The target is the phosphatidylglycerol/phosphatidylinositol transfer protein of Clonorchis sinensis.

Target sequence: MHLQNLLTRIMMVWMLHVTTATFYTKCNVKNARDISLISVMITPCDSIPCTLFKGEMASLDISFTANADIAAGVASAHALYGGFHIRFPHLEGNVCDFVDRSCPIVAGSIYTFTFAKVVDKQLPSTTLSIRWELRDSEGNNFICIELPLQIGEPRSSFGY

Starting minibinder: DDEDREERFNRLLRRAAREYAEYFREYPEEFEEFDEAELRRAALEFLLEFFEDNGYDFVSAGRLNKIFRRLMLYFFNEYFDEFRRQ

Predicted structure:
């Protein structure tokens, strides 16, 4: 009886953890630097995968600690669908413009990279993955993550 | 490998958008009476023909699914807007 109750509690904690955390994977690519990822959050996220709604603001927050000093470079995003990577030309910029502290990135310090944008109404409603790459000044990835997302139709017809 | 194919695909998509933007700038009167739907259809037809001419045999048999075509067009238009401003 106590063992079954313990297993039930463990399963409940695991399920609550899964439902409250943004699902992501590390990229399977060369040149990733050592980094201590603290969290990856997509807003809004009320499902797995997170559903982003056309015409609404969505944001990505990546919190991390660097294992070495990093001369930050370019952040960029790709859509992954059917085995293809398709680059978002308007989701590119200097990493230092999106972190919450001054560059350069210093070993042991905690940083949060934040990107927010209104989801384009022209994007088709589908499930796809977004790959985010944060590169150093030499072009090597120091963060590379992939996040499955659902793109949904607009929720509000009342204009709020 | 897979990364090389992905790079080739992205180069072709970007090149297609650039060539379409150059044509749009050179002959703007050909598009003057087009509504949004006609512009999107013309862009999609150009894009599919461009990829077929560059060795992609997924256009003619309907192999390219509806969602993928819409994603290709969405990204094509992102690059088209970039090049049109030049």
């Amino acid at each position: 009886m106590h063992l079954q109750n313990l297993l039930t509690r463990i399963m409940m904690v695991w399920m609550l953890h899964v439902t409250t955390a943004t699902f992501y994977t590390k990229c399977n690519v060369k040149n990733a630097r050592d980094i201590s990822l603290i969290s990856v959050m997509i807003t809004p996220c009320d499902s797995i995968p997170c559903t982003l709604f056309k015409g609404e603001m969505a944001s990505l927050d990546i919190s991390f600690t660097a294992n070495a000093d990093i001369a930050a470079g370019v952040a960029s995003a790709h859509a992954l669908y059917g085995g293809f990577h398709i680059r978002f030309p308007h989701l590119e910029g200097n990493v230092c413009d999106f972190v919450d502290r001054s560059c350069p990135i210093v070993a042991g310090s905690i940083y949060t990279f934040t990107f927010a944008k209104v989801v384009d109404k022209q994007l088709p409603s589908t499930t796809l993955s977004i790959r985010w790459e944060l590169r150093d000044s030499e072009g090597n990835n120091f963060i590379c993550i992939e996040l499955p997302l659902q793109i949904g139709e607009p929720r509000s017809s009342f204009g709020y | 490998d897979d990364e090389d194919r992905e790079e080739r695909f992205n180069r072709l998509l970007r090149r297609a958008a650039r060539e379409y933007a150059e044509y749009f700038r050179e002959y703007p009167e050909e598009f003057e009476e087009f509504d949004e739907a006609e512009l999107r259809r013309a862009a999609l037809e150009f894009l599919l023909e461009f990829f077929e001419d560059n060795g992609y045999d997924f256009v003619s048999a309907g192999r390219l699914n509806k969602i993928f075509r819409r994603l290709m067009l969405y990204f094509f238009n992102e690059y088209f807007d970039e090049f049109r401003r030049q």

All structures and outcomes here were computed, and none was confirmed by experiment.

## Variant 1: E6A and F68P

Together, E6A and F68P greatly weakened predicted affinity. In the binder's first helix, E6 had hydrogen-bonded to and rested against target H85, while F68, in the fourth helix, had touched target Y81 and F84. The variant could not be placed reliably on the target. Proline tends to disrupt helices, but the two effects were not separated.

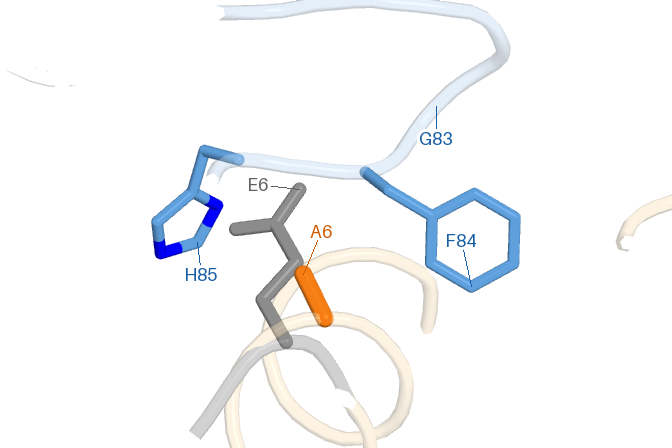
E6A beside target G83, F84 and H85, with the old side chain gray, the new one orange and target residues blue. Only one of the repeated predictions is pictured each time, with dashes for its possible hydrogen bonds; some don't hold up in repeat predictions, and the text doesn't count them.

## Variant 2: E6Y

With E6Y alone, modelled binding appeared greatly diminished. No dependable binding arrangement emerged, so the starting design remained the current lead. A bulky ring may fit poorly where glutamate had met target H85.

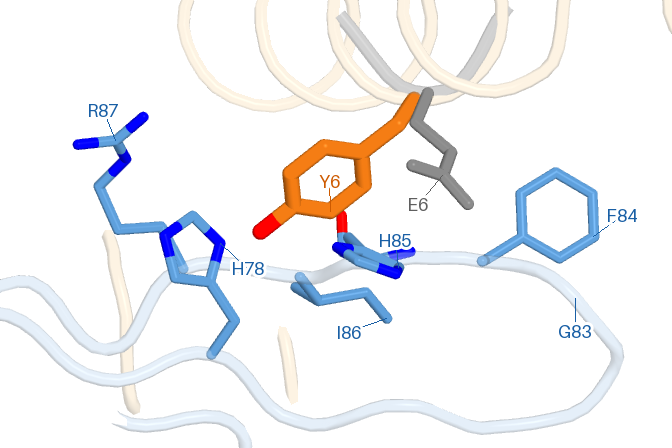
E6Y, overlaid on the earlier pose, near target H78, H85 and R87.

## Variant 3: L71F

The L71F replacement seemed to hurt predicted binding badly. The leucine, in the fourth helix, had nestled against target Y81 and P124, and the variant found no convincing pose. Phenylalanine is also hydrophobic, so its larger, flatter shape was the likely problem.

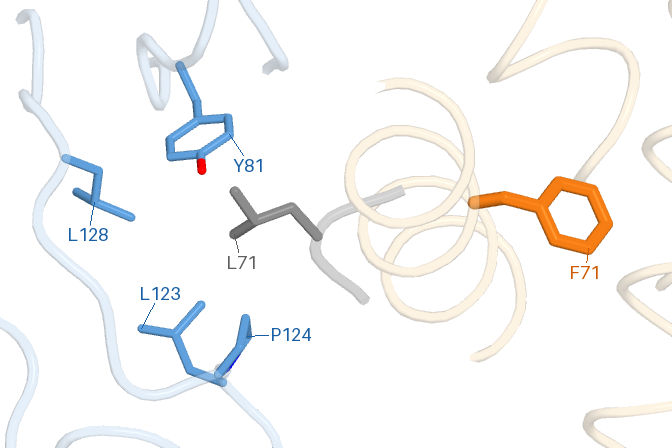
L71F, overlaid on the earlier pose, among target Y81, L123, P124 and L128.

## Variant 4: G62N and N65D

Predicted affinity fell sharply with G62N and N65D. Both sit in a binder loop, where G62 had no lasting target contact and N65 only grazed target Y81. Such sparse contacts do not explain why the pose became uncertain, although losing glycine's flexibility or adding a charge could have disturbed the loop.

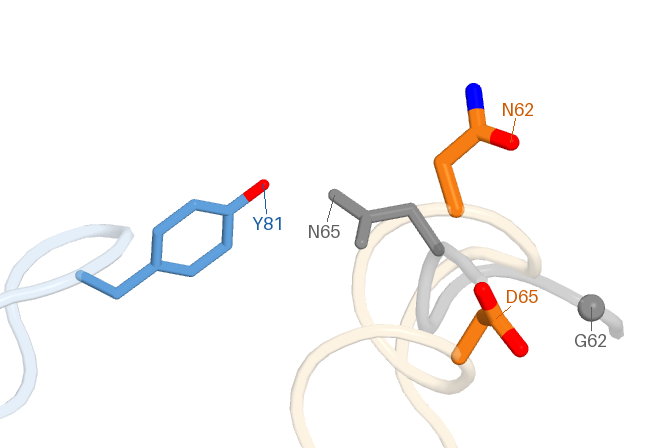
G62N and N65D, overlaid on the earlier pose, with target Y81.

## Variant 5: N10F

In the presence of N10F, computed binding appeared far weaker. From the first helix, N10 had hydrogen-bonded to the backbone of target H85 and R87 and leaned on I86. Phenylalanine's side chain cannot make those bonds, which may be why no reliable complex was obtained.

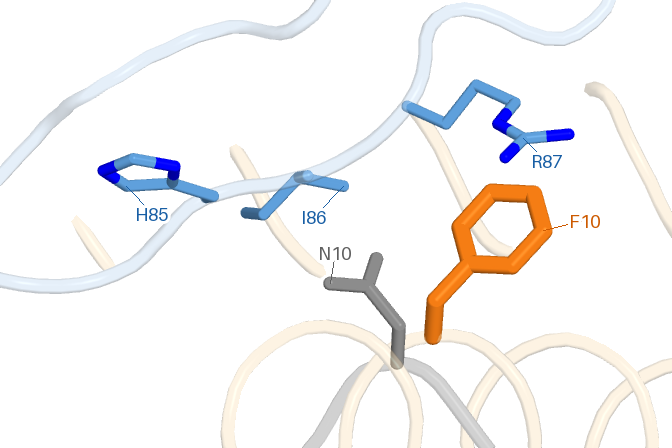
N10F beside target H85, I86 and R87.

## Variant 6: E78Q

The E78Q change seemed to help predicted binding, and this variant became the current lead. In the fourth helix, E78 had touched target P89 and H90 and hydrogen-bonded to H90, but its negative charge lay close to target D120. Glutamine kept the packing without that hydrogen bond, and binder Y79 gained a hydrogen bond to target R87. Relief from charge repulsion probably outweighed the lost bond.

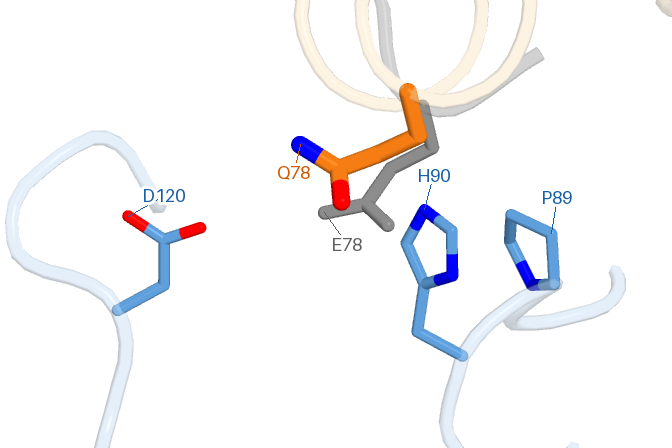
E78Q with target P89, H90 and D120.

## Variant 7: F9V

F9V weakened predicted affinity relative to the current lead. The first-helix phenylalanine had lain against target F84 and I86, which valine hardly reached. Binder N10 lost its hold on target I86 and the H85 backbone, and binder E6 switched its hydrogen bond from target H85 to H78. The large ring apparently helped seat its neighbors too.

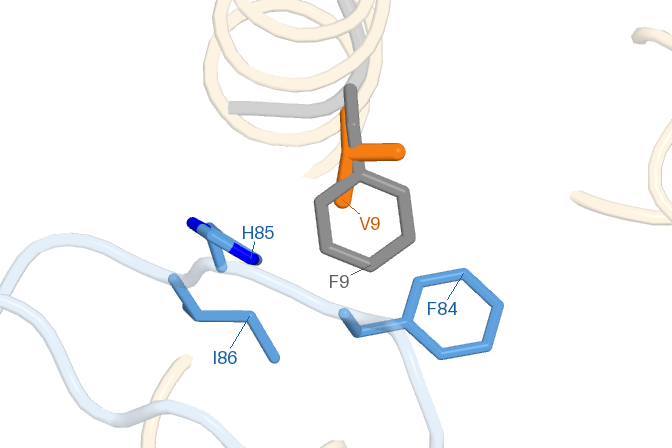
F9V facing target F84, H85 and I86.

## Variant 8: E6K and L71M

With E6K and L71M, modelled binding appeared greatly diminished, and the pose was unresolved. In the current lead, E6 formed a salt bridge with target R131, which lysine would be expected to repel. Methionine also replaced the branched leucine against target Y81 and P124. Either replacement could have been responsible.

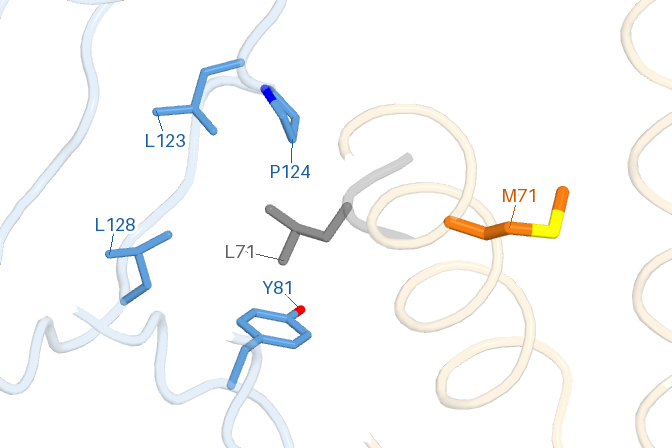
L71M, overlaid on the earlier pose, near target Y81, L123, P124 and L128.

## Variant 9: L71N

The L71N change seemed very harmful to predicted binding, and no trustworthy pose remained. Asparagine is close to leucine in size, but its polar amide is a poor partner for the rings of target Y81 and P124. Alongside L71F, this suggested that the position needs both hydrophobicity and the appropriate shape.

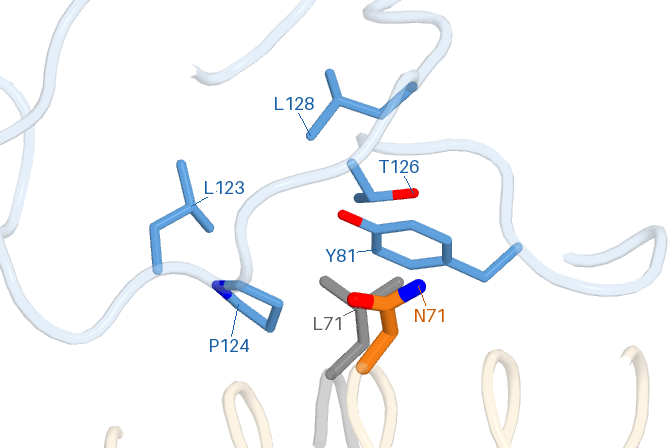
L71N among target Y81, L123, P124, T126 and L128.

## Variant 10: F34M

F34M improved predicted affinity and joined E78Q in the current lead. Neither side chain at this binder loop position made persistent contact with the target, so the contacts leave the gain unexplained.

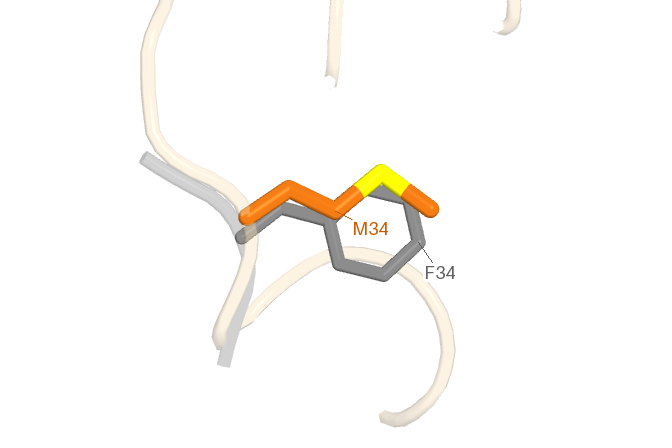
F34M, with no target residue close enough to be drawn.

## Variant 11: Y79M

In the presence of Y79M, computed binding appeared much poorer, with no credible placement on the target. The fourth-helix tyrosine had rested on target P89 and hydrogen-bonded to R87. Methionine offers neither the hydroxyl nor the aromatic face that pairs well with proline, and either loss may have mattered.

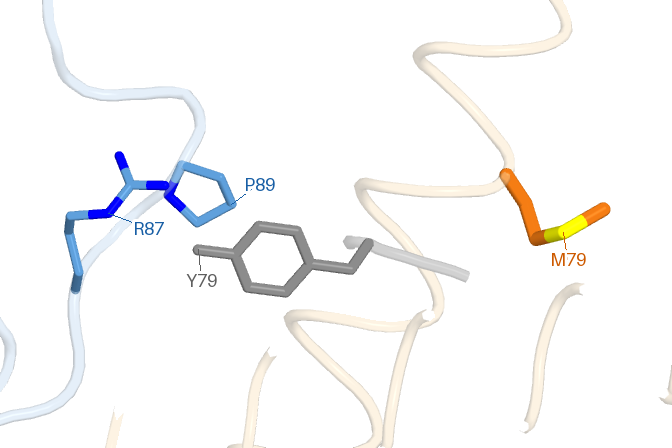
Y79M, overlaid on the earlier pose, beside target R87 and P89.

## Variant 12: L71F

Tried on the lead carrying F34M and E78Q, L71F again seemed to hurt predicted binding severely. The pose was once more uncertain, so those replacements had apparently not made the space by target Y81 and P124 any more welcoming to a ring.

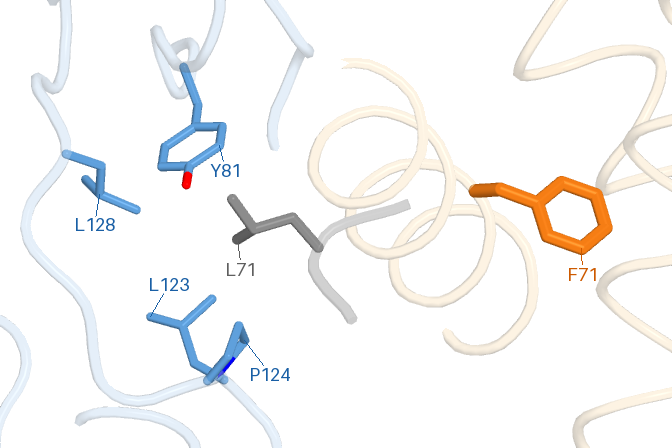
L71F, overlaid on the earlier pose, with target Y81, L123, P124 and L128.

## Variant 13: Y74V

Y74V left predicted affinity about the same and was not kept. In the fourth helix, Y74 had hydrogen-bonded to target D120 and packed against D120, Q122 and L123. Valine retained only Q122 and L123, and binder F75 lost touch with target R87. New contacts may have compensated: binder I67 reached target P124, binder F68 reached target I86, and binder R70 hydrogen-bonded to the target's Q122 backbone.

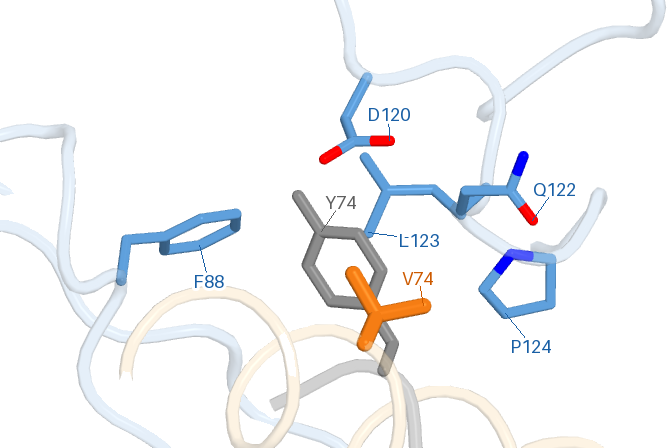
Y74V near target D120, Q122, L123 and P124.

## Variant 14: Q78G

With Q78G, modelled binding appeared greatly diminished. Glycine scarcely met target P89 and H90, where glutamine had packed, and the binder shifted position. Being uncharged was evidently not enough here, probably because a side chain is needed for contact and glycine also destabilizes helices.

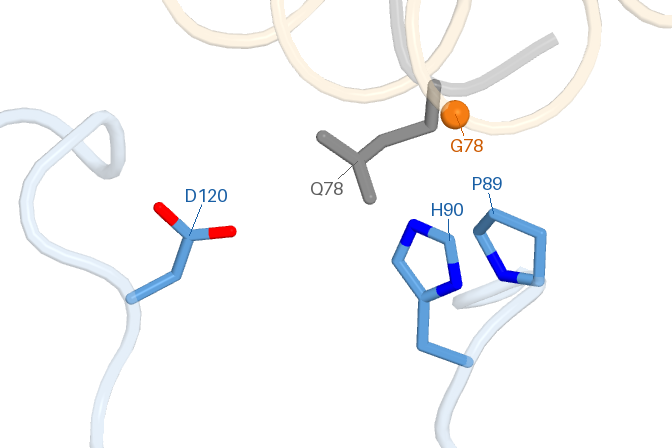
Q78G with target P89, H90 and D120.

## Variant 15: I67L and Y74H

The pairing of I67L and Y74H seemed to hurt predicted binding considerably. Leucine kept isoleucine's contacts from the fourth helix to target Y81 and T126. Histidine kept tyrosine's packing and added target P124, but lost the hydrogen bond to D120. Elsewhere, binder Q78 bonded to target D120, and binder F75 traded target R87 for P89. These modest changes do not explain so large a drop or single out either replacement.

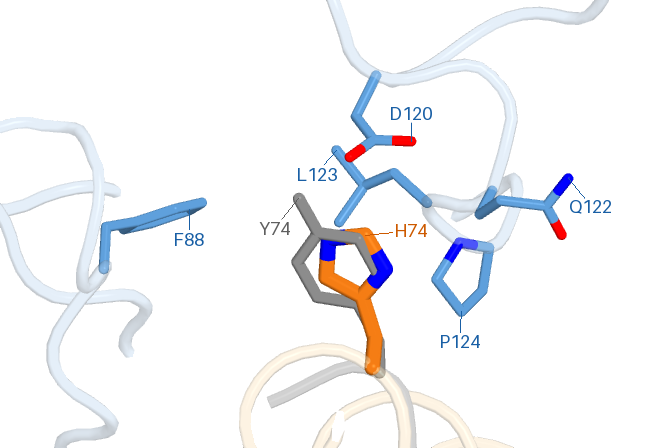
Y74H near target F88, D120, Q122, L123 and P124.

## Variant 16: E6T and R70Q

E6T and R70Q together improved predicted affinity and were carried into the current lead. Threonine still touched target H85, without glutamate's hydrogen bond or its salt bridge to target R131. In the fourth helix, glutamine preserved arginine's packing on target P124 while removing a positive charge near target K54. Binder Q78 lost contact with target H90. Reduced repulsion is a plausible reason for the gain, though neither replacement was tested alone.

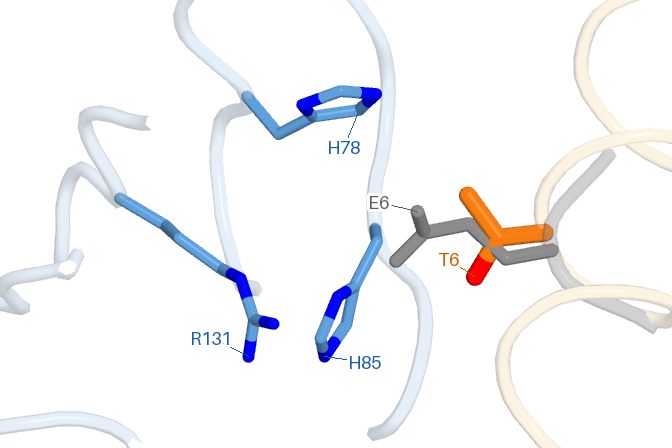
E6T with target H78, H85 and R131.

## Variant 17: F9L and F75A

In the presence of F9L and F75A, computed binding appeared diminished. Leucine kept target F84 but lost I86. F75, in the fourth helix, had spanned target A79, I86, R87 and F88, whereas alanine reached only F88. Binder E3 also lost its salt bridge to target R135, and binder Y74 its hydrogen bond to target D120. New packing elsewhere apparently could not make up for shrinking both side chains.

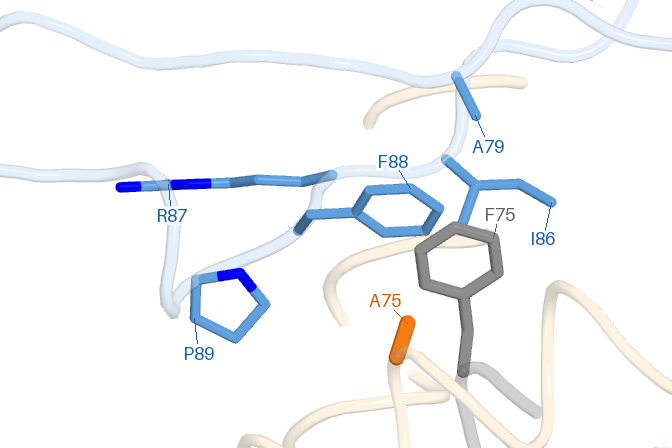
F75A facing target A79, I86, R87, F88 and P89.

## Variant 18: Y74V

On the lead that now included E6T and R70Q, the Y74V change seemed to hurt predicted binding. Valine again held target Q122 and L123, but gave up D120 and P124, and binder E3 lost its salt bridge to target R135. Some new packing appeared, but the backbone hydrogen bond that binder R70 had supplied in variant 13 had no counterpart. The cost of losing tyrosine may therefore depend on which neighbors can compensate.

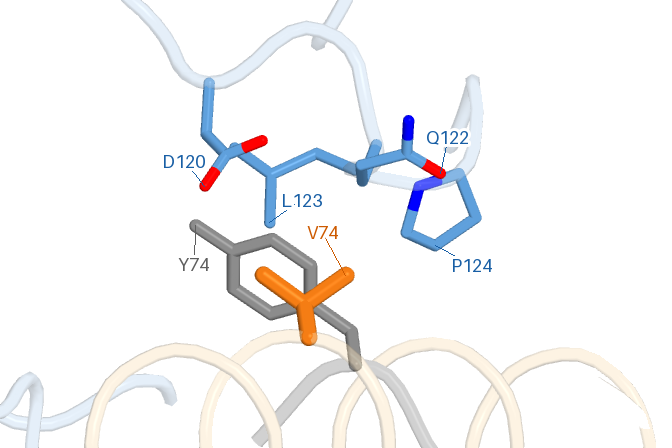
Y74V beside target D120, Q122, L123 and P124.

## The final design

Variant 16 was the best overall, combining E6T, F34M, R70Q and E78Q. Its interface was modelled with confidence, and its predicted binding was far better than that of the starting design.

Final sequence: DDEDRTERFNRLLRRAAREYAEYFREYPEEFEEMDEAELRRAALEFLLEFFEDNGYDFVSAGRLNKIFRQLMLYFFNQYFDEFRRQ

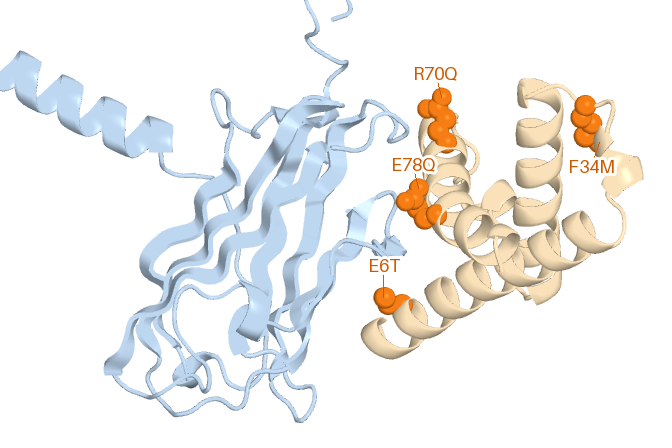
The whole final complex, with the target pale blue, the binder pale orange and the side chains that differ from the start as orange spheres.

The predictions favor a hydrophobic core built from the binder's first and fourth helices: a large ring at position 9 against target F84 and I86, leucine at 71 against target Y81 and P124, and tyrosine at 79 on target P89. Binder I67, F68 and F75 extended this surface, although they were changed only in pairs with other residues. Among polar contacts, the predictions favor asparagine at 10 for the target's H85 and R87 backbone, and tyrosine at 74 for target D120.

Around that core, they favor neutral glutamine at 78 and, as a pair, threonine at 6 with glutamine at 70, which avoids placing like charges near target D120 and K54. They argue against bulky rings at 6, 10 and 71, a polar side chain at 71, a small one at 9, glycine at 78 and methionine at 79.